# Variants of a minibinder against a CheW-like domain-containing protein

The target was a CheW-like domain-containing protein from Pseudomonadota.

Target sequence: MADIQTPEDIISLLQDMERRSKQKAAGLEQQEDMGETWTAIGFRIGEQHYVIPLSDSREVFPLPEQVTPVPKAQSWVFGIVNLRGELLPVFDLNLYLHGKASKVSKRSRVMVINHSDLSTGVLVDEVFGLKHFQQEPGPIASSRPVNLTPYLTGSVFQQDRGWDVFSFHKLINDPRFMNAAA

Starting binder sequence: SEEERQAVIDEVQRTLEAIAEIRQDHAPVGLLIAAIEAMPYDQLEDALRYNRRKLARAKRAQQ

Backbone model:
């Protein structure tokens, strides 16, 4: 035994262990180049996984049971929900992007687009919560459908999963999407 | 009565249009108007109360 015979020996050992741990953590942060972190919300449509910047969403809530249909609207207008008196059009993103009506379940969520005066929600199949990223998004992933690409701004990886970065801003600024009355 | 229901519908529509004039893009207002005729009366009353408060807030922000 390298004898630890005094309190100072114990303190010195603990200080050395702490120093090595801090050097490892500092090296990791330097390796990743700690530019700005950014926060996103992860969600799923079908088998596809997306993130949006946190600033793109106002709130997220379960799809209400009572949904008012909109006559003579495009098929991807899911309906109108009443959110505490606020009348909110809800759009079926899977139907709009991929031509397949969303399969509603207990996991279904409405994501409210963050806009000062616009009340618009999108129906998604699942919301995973907040995601934190240390690096800027990479390029838009290849082999994405033409109808999807206008709304993507990049891609990110978190461990063993890729996520497409989606822009609700691009979506609500597209008259093809927003002119939903037939 | 049908007259009372229609009066509430008309007022909700006018309130939504006033808010949109002050602050926002009018794109979804047409969808809301198209759906108002199908809404239950109690939801119409809730929506009117909510949007009157929203309109009042929007008008104060203009001052």
């Amino acid at each position: 035994m390298a004898d630890i015979q005094t309190p100072e020996d114990i303190i010195s050992l603990l200080q050395d262990m702490e120093r090595r741990s801090k050097q490892k953590a500092a090296g990791l942060e330097q390796q990743e180049d700690m530019g700005e972190t950014w926060t996103a919300i992860g969600f799923r449509i079908g088998e596809q996984h997306y993130v949006i910047p946190l600033s793109d969403s106002r709130e997220v809530f379960p799809l209400p049971e009572q949904v008012t249909p909109v006559p003579k609207a495009q098929s991807w207008v899911f309906g109108i929900v009443n959110l505490r008196g606020e009348l909110l059009p809800v759009f079926d993103l899977n139907l709009y992007l991929h031509g397949k009506a969303s399969k509603v379940s207990k996991r279904s969520r409405v994501m409210v687009i963050n806009h000062s005066d616009l009340s618009t929600g999108v129906l998604v199949d699942e919301v995973f919560g907040l995601k934190h990223f240390q690096q800027e998004p990479g390029p838009i992933a290849s082999s994405r459908p033409v109808n999807l690409t206008p709304y993507l701004t990049g891609s990110v990886f978190q461990q063993d999963r890729g996520w497409d970065v989606f822009s609700f801003h691009k979506l609500i600024n597209d008259p093809r999407f927003m002119n939903a009355a037939a | 009565s049908e007259e009372e229901r229609q009066a509430v519908i008309d007022e909700v529509q006018r309130t939504l249009e006033a808010i949109a004039e002050i602050r926002q893009d009018h794109a979804p207002v047409g969808l809301l108007i198209a759906a108002i005729e199908a809404m239950p009366y109690d939801q119409l009353e809730d929506a009117l109360r909510y949007n009157r408060r929203k309109l009042a807030r929007a008008k104060r922000a203009q001052q």

All structures and binding outcomes here are model predictions, and experiments might show otherwise.

## 1. Leu31→Ile

Leu31, in the binder's second helix, rested against target Phe91, Ala180 and Ala181. The Leu31→Ile variant was predicted to bind worse than the starting design and was dropped. Isoleucine traded Ala180 for target Val70, and its earlier branching may have fitted this surface less well.

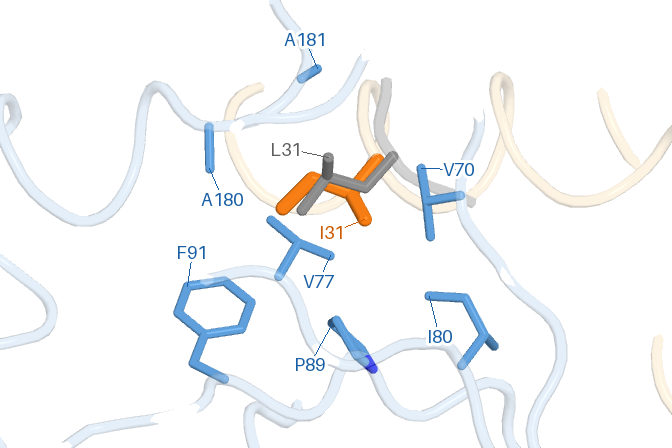
Leu31→Ile, with the old side chain gray, the new one orange and target residues, including Val70, Phe91 and Ala181, blue. In every panel, a dashed line is a polar contact in that particular model; the discussion ignores those that don't recur across predictions.

## 2. Pro28→Phe

Pro28, in a binder loop, touched only Leu118 of the target. Pro28→Phe seemed to enhance predicted affinity greatly, and this variant became the best design so far. The ring kept Leu118 and reached target Pro89, Phe91, Thr120 and Met178, probably covering a largely hydrophobic patch that proline was too small to fill. Nearby, target Val70 switched from binder Ala35 to Leu31, and binder Ala34 met target Pro71.

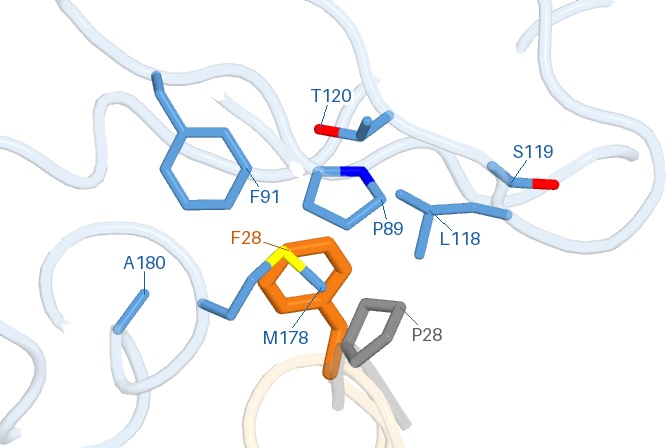
Pro28→Phe among target Pro89, Phe91, Leu118, Thr120 and Met178.

## 3. Tyr50→His

Tyr50, in the binder's third helix, lay over target Gly85 and Glu86. With Tyr50→His, the complex was expected to be about as stable as before, so tyrosine stayed. Histidine covered the same residues, suggesting that a smaller ring sufficed, although binder Leu32 lost touch with target Pro89.

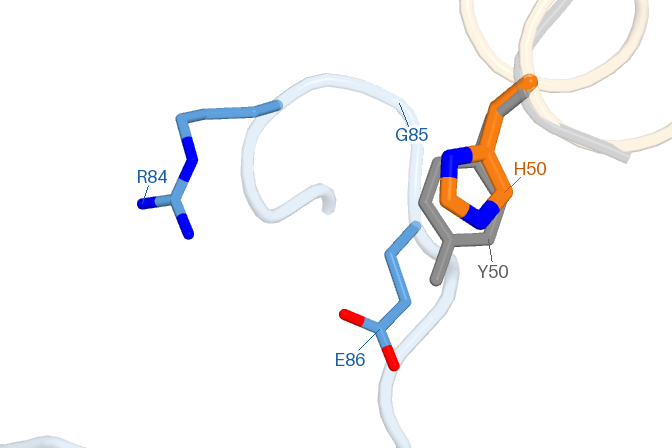
Tyr50→His beside target Arg84, Gly85 and Glu86.

## 4. Asn51→Phe

Binder Asn51, next along that helix, only grazed target Gly85. Asn51→Phe made the modelled binding far worse and was rejected. The binder could not be placed reliably, so no contacts explained the result; possibly there was no room for a ring.

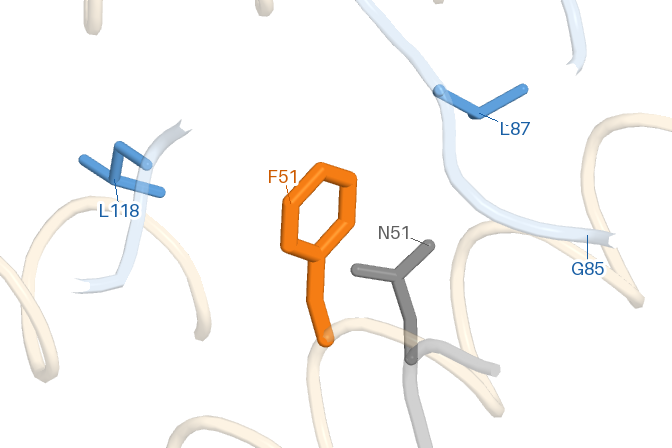
Asn51→Phe with target Gly85, Leu87 and Leu118.

## 5. Ala35→Met

Ala35, in the binder's second helix, sat against target Ile80. The predicted affinity with Ala35→Met trailed far behind that of the best design so far. No trustworthy arrangement of the complex emerged, but a long side chain could plausibly have wedged apart surfaces that alanine let meet.

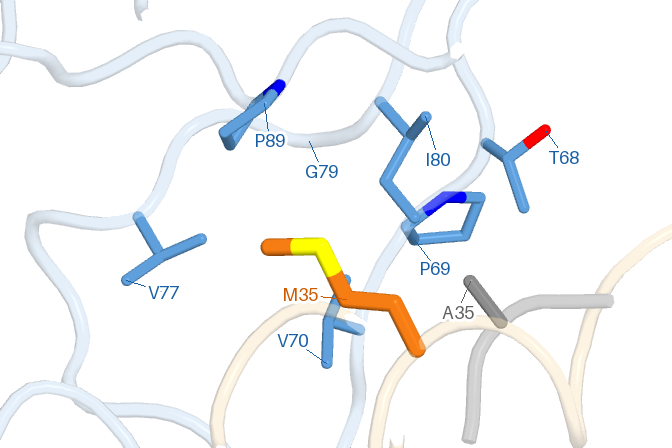
Ala35→Met with target Thr68, Val70 and Ile80.

## 6. Val12→Ile and Leu31→Ile

Val12, in the binder's first helix, hardly reached target Leu87, while binder Leu31 now touched target Val70, Val77, Phe91 and Ala181. The variant with Val12→Ile and Leu31→Ile was predicted to bind about the same, and neither edit was kept. Ile12 stayed peripheral, Ile31 exchanged Val77 for target Ile80, and binder Leu32 lost target Pro89. Leu31→Ile had been costly in the starting design, so either Phe28 or Ile12 may have cushioned it.

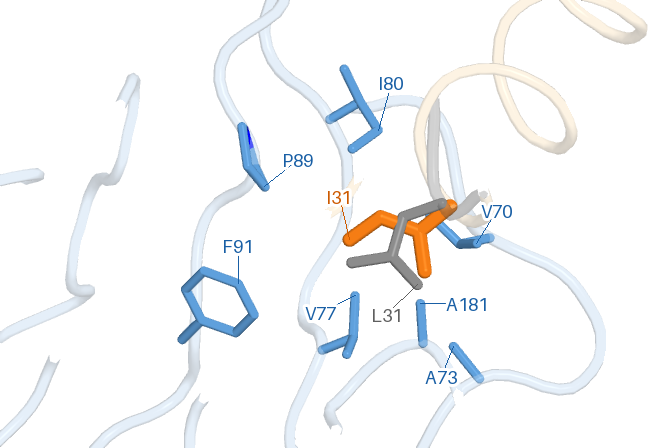
Leu31→Ile among target Val70, Ile80, Phe91 and Ala181.

## 7. Ala47→Leu

Ala47, in the binder's third helix, pressed against target Leu87. Ala47→Leu appeared to diminish computed affinity sharply. Leucine still met Leu87, but binder Met39 lost target Ile80, and binder Gln43 lost its packing and backbone hydrogen bond with target Asn82. The added bulk probably levered this part of the binder away.

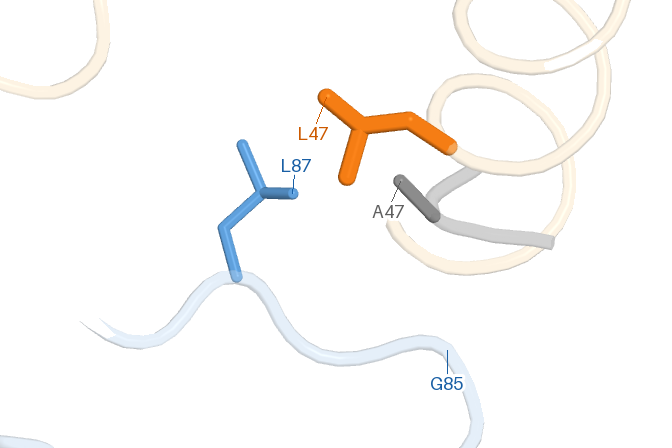
Ala47→Leu beside target Gly85 and Leu87.

## 8. Arg23→Ser and Tyr50→Asp

Arg23, in the binder's first helix, formed a salt bridge with target Asp117, and binder Tyr50 covered target Gly85 and Glu86. Once the binder acquired Arg23→Ser and Tyr50→Asp, the complex was predicted to be less stable.

Ser23 hydrogen-bonded to Asp117, and Asp50 kept tyrosine's neighbours. Target Leu118 passed from binder Phe28 to Ile19, while binder Asp25 and Lys54 picked up target Ser116 and Glu86, respectively. Repulsion between Asp50 and Glu86 was a plausible cause, but neither edit was tried alone.

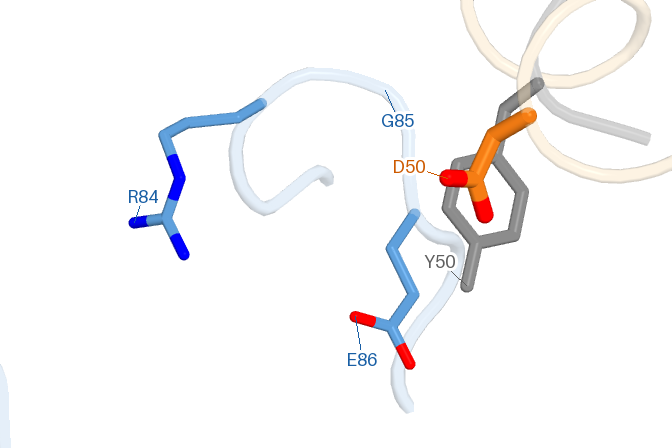
Tyr50→Asp beside target Arg84, Gly85 and Glu86.

## 9. Leu31→Trp and Leu32→Met

In the binder's second helix, Leu31 touched target Val70, Val77, Phe91 and Ala181, and Leu32 touched target Ile80, Leu87 and Pro89. Together, Leu31→Trp and Leu32→Met made the predicted binding worse. Tryptophan added target Ala73, Ala180 and Ala182, hydrogen-bonding to the backbone of the last, but gave up Phe91. Methionine retained only Leu87. The new contacts apparently did not repay the lost hydrophobic packing, though either edit could have been responsible.

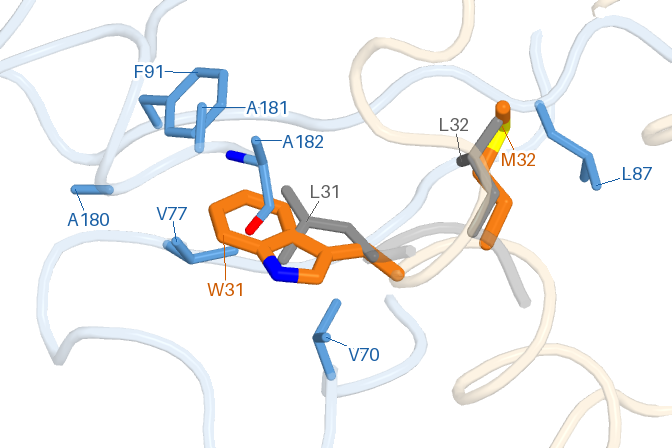
Leu31→Trp and Leu32→Met with target Val70, Leu87, Phe91 and Ala182.

## 10. Met39→Gln

Met39, in a binder loop, lay across target Thr68, Ile80 and Leu87. The computed affinity conferred by Met39→Gln fell short of the best design so far. Glutamine hydrogen-bonded to target Thr68 and Asn82 instead; binder Ala35 gained Thr68, and binder Ala34 lost target Pro71. Hydrogen bonds, which compete with water, were probably a poor exchange for burying Ile80 and Leu87.

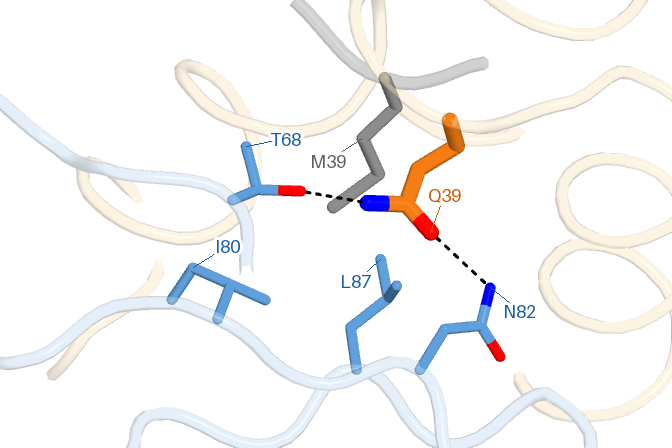
Met39→Gln among target Thr68, Ile80, Asn82 and Leu87.

## 11. Asp46→Ser

Asp46, in the binder's third helix, merely brushed target Asn82 and Gly85. The Asp46→Ser variant was predicted to bind better and became the best design so far. Serine hydrogen-bonded to Asn82, although binder Leu32 slipped off target Pro89. A small neutral hydroxyl was probably easier to seat here than a strongly hydrated carboxylate.

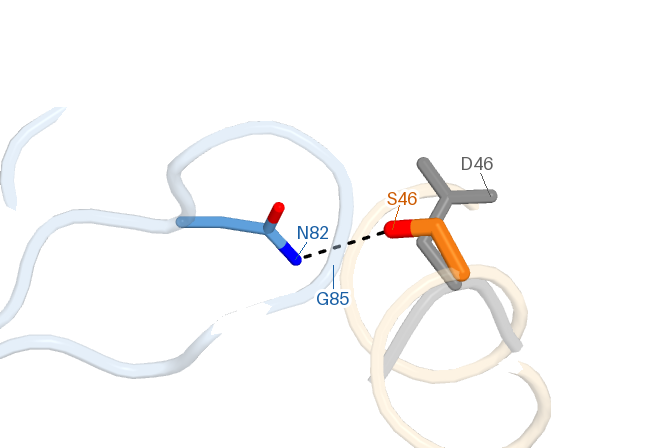
Asp46→Ser beside target Asn82 and Gly85.

## 12. Ala47→Glu

Binder Ala47 still sat against target Leu87. Ala47→Glu seemed to cut predicted affinity severely, and the binder found no dependable placement from which to read contacts. As with leucine, size was a likely problem, perhaps compounded by a charge against a hydrophobic side chain.

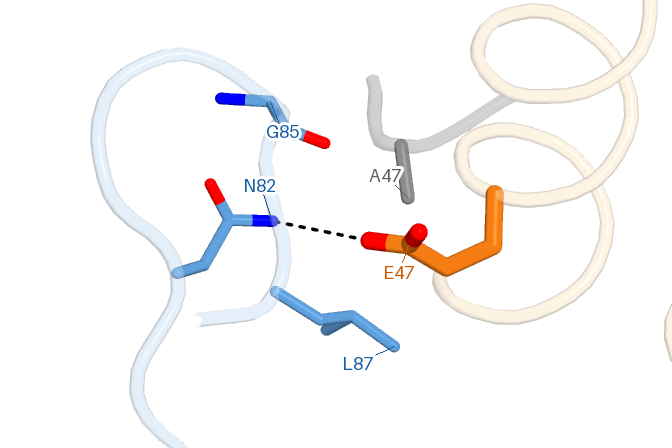
Ala47→Glu with target Asn82, Gly85 and Leu87.

## 13. Asp25→Asn and Ile36→Leu

Binder Asp25, in a loop, and Ile36, in the second helix, made only glancing contact with target Asp117 and Leu87, respectively. With Asp25→Asn and Ile36→Leu, the complex was expected to be more stable, and both edits were carried forward. Asn25 hydrogen-bonded to the backbone of Asp117, while Leu36 remained marginal. That bond and the removal of a negative charge near Asp117 offered a likely explanation, but no variant separated the edits.

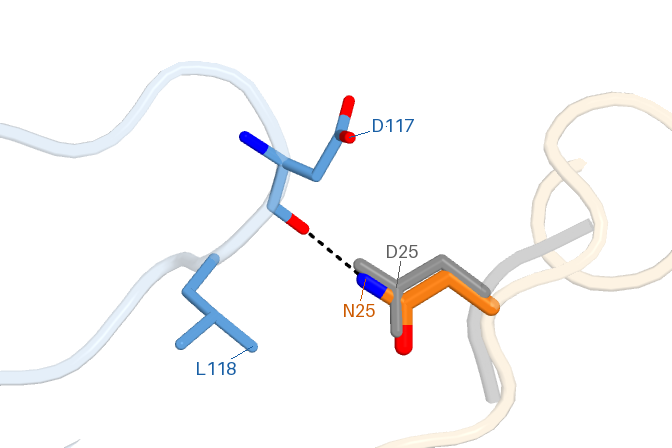
Asp25→Asn beside target Asp117 and Leu118.

## 14. Arg23→Gln

Binder Arg23 still held its salt bridge with target Asp117. Arg23→Gln made no appreciable difference to modelled binding, and arginine stayed. Glutamine scarcely reached Asp117, which suggested that the bridge contributed little in this design.

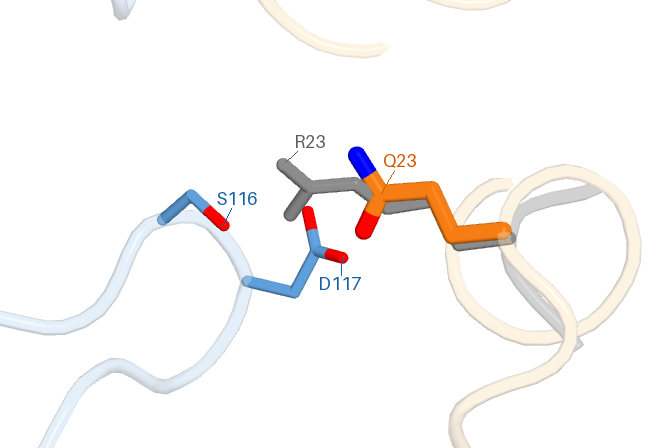
Arg23→Gln beside target Ser116 and Asp117.

## 15. Arg23→Asn and Tyr50→Phe

Binder Arg23 paired with target Asp117, and binder Tyr50 rested on target Gly85 and Glu86. The predicted affinity with Arg23→Asn and Tyr50→Phe roughly equalled that of the best design so far, and neither edit was kept. Asn23 touched Asp117 without a salt bridge, and Phe50 preserved the ring's contacts, so the tyrosine hydroxyl looked dispensable.

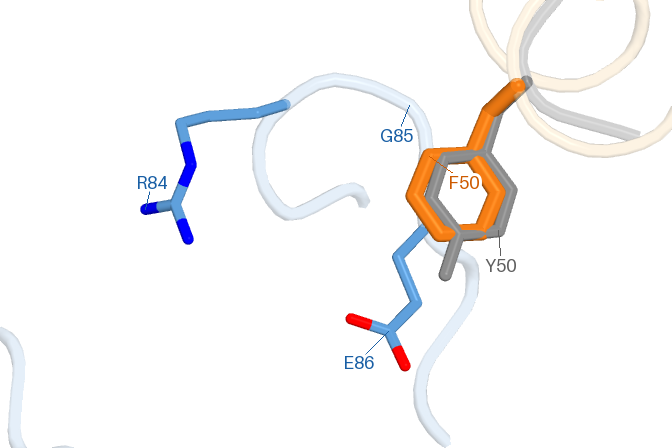
Tyr50→Phe beside target Arg84, Gly85 and Glu86.

## 16. Ala34→Gly and Gln43→Ser

Ala34, in the binder's second helix, touched target Pro71. Gln43, in the third, hydrogen-bonded to target Gln66 and held target Asn82 through packing and a backbone hydrogen bond. The variant with Ala34→Gly and Gln43→Ser was computed to bind about the same and was not adopted. Gly34 all but lost Pro71, and Ser43 kept only the backbone bond, implying that the original side chains added little.

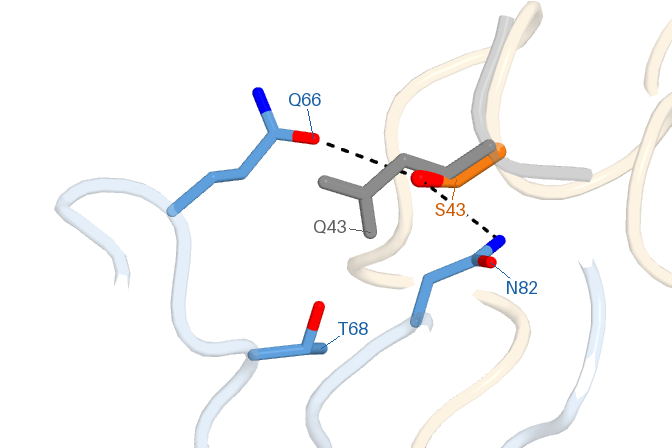
Gln43→Ser with target Gln66, Thr68 and Asn82.

## 17. Phe28→Trp

Binder Phe28 nestled among target Pro89, Phe91, Leu118, Thr120, Met178 and Ala181. Phe28→Trp seemed to leave predicted affinity essentially intact, and phenylalanine stayed. Tryptophan exchanged Ala181 for target Phe177 and hydrogen-bonded to Thr120, but binder Asn25 lost its bond to the backbone of target Asp117. The gains and losses may have cancelled.

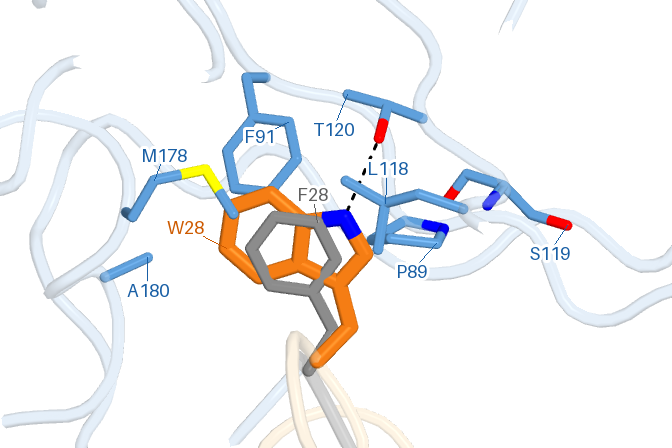
Phe28→Trp among target Pro89, Phe91, Leu118, Thr120 and Met178.

## The final design and what the target wants

The best design overall came from variant 13 and carried Asp25→Asn, Pro28→Phe, Ile36→Leu and Asp46→Ser. It was predicted to bind far better than the start, with a confidently modelled interface.

Final binder sequence: SEEERQAVIDEVQRTLEAIAEIRQNHAFVGLLIAALEAMPYDQLESALRYNRRKLARAKRAQQ

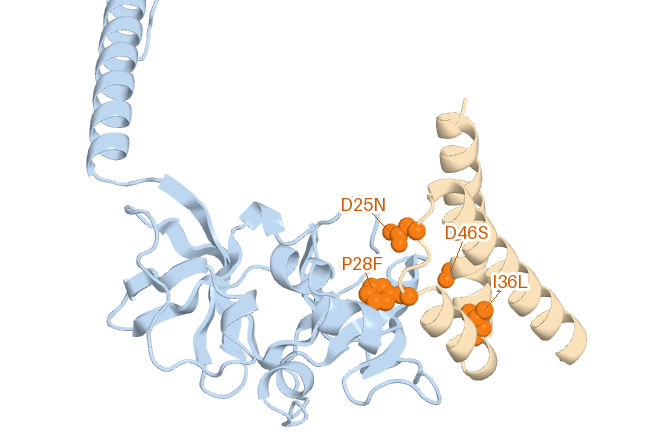
The whole final complex, with the target pale blue, the binder pale orange and side chains that differ from the start as orange spheres.

Above all, the predictions favored a large aromatic residue, phenylalanine or tryptophan, at binder position 28, facing target Pro89, Phe91, Leu118 and Met178. They also favored keeping binder Leu31, Leu32 and Met39 over the hydrophobic surface that includes target Val70, Ile80 and Leu87. Neutral hydrogen-bonding residues suited the polar spots: serine at 46 for target Asn82 and, with less certainty because Leu36 came with it, asparagine at 25 for the backbone of target Asp117.

Binder positions 23, 34 and 43 looked tolerant, and position 50 accepted each ring tried. The predictions argued most strongly against enlarging binder Ala35, Ala47 or Asn51. They also disfavored trading Met39's packing for hydrogen bonds and, more tentatively, placing acidic side chains near target Glu86 or Asp117.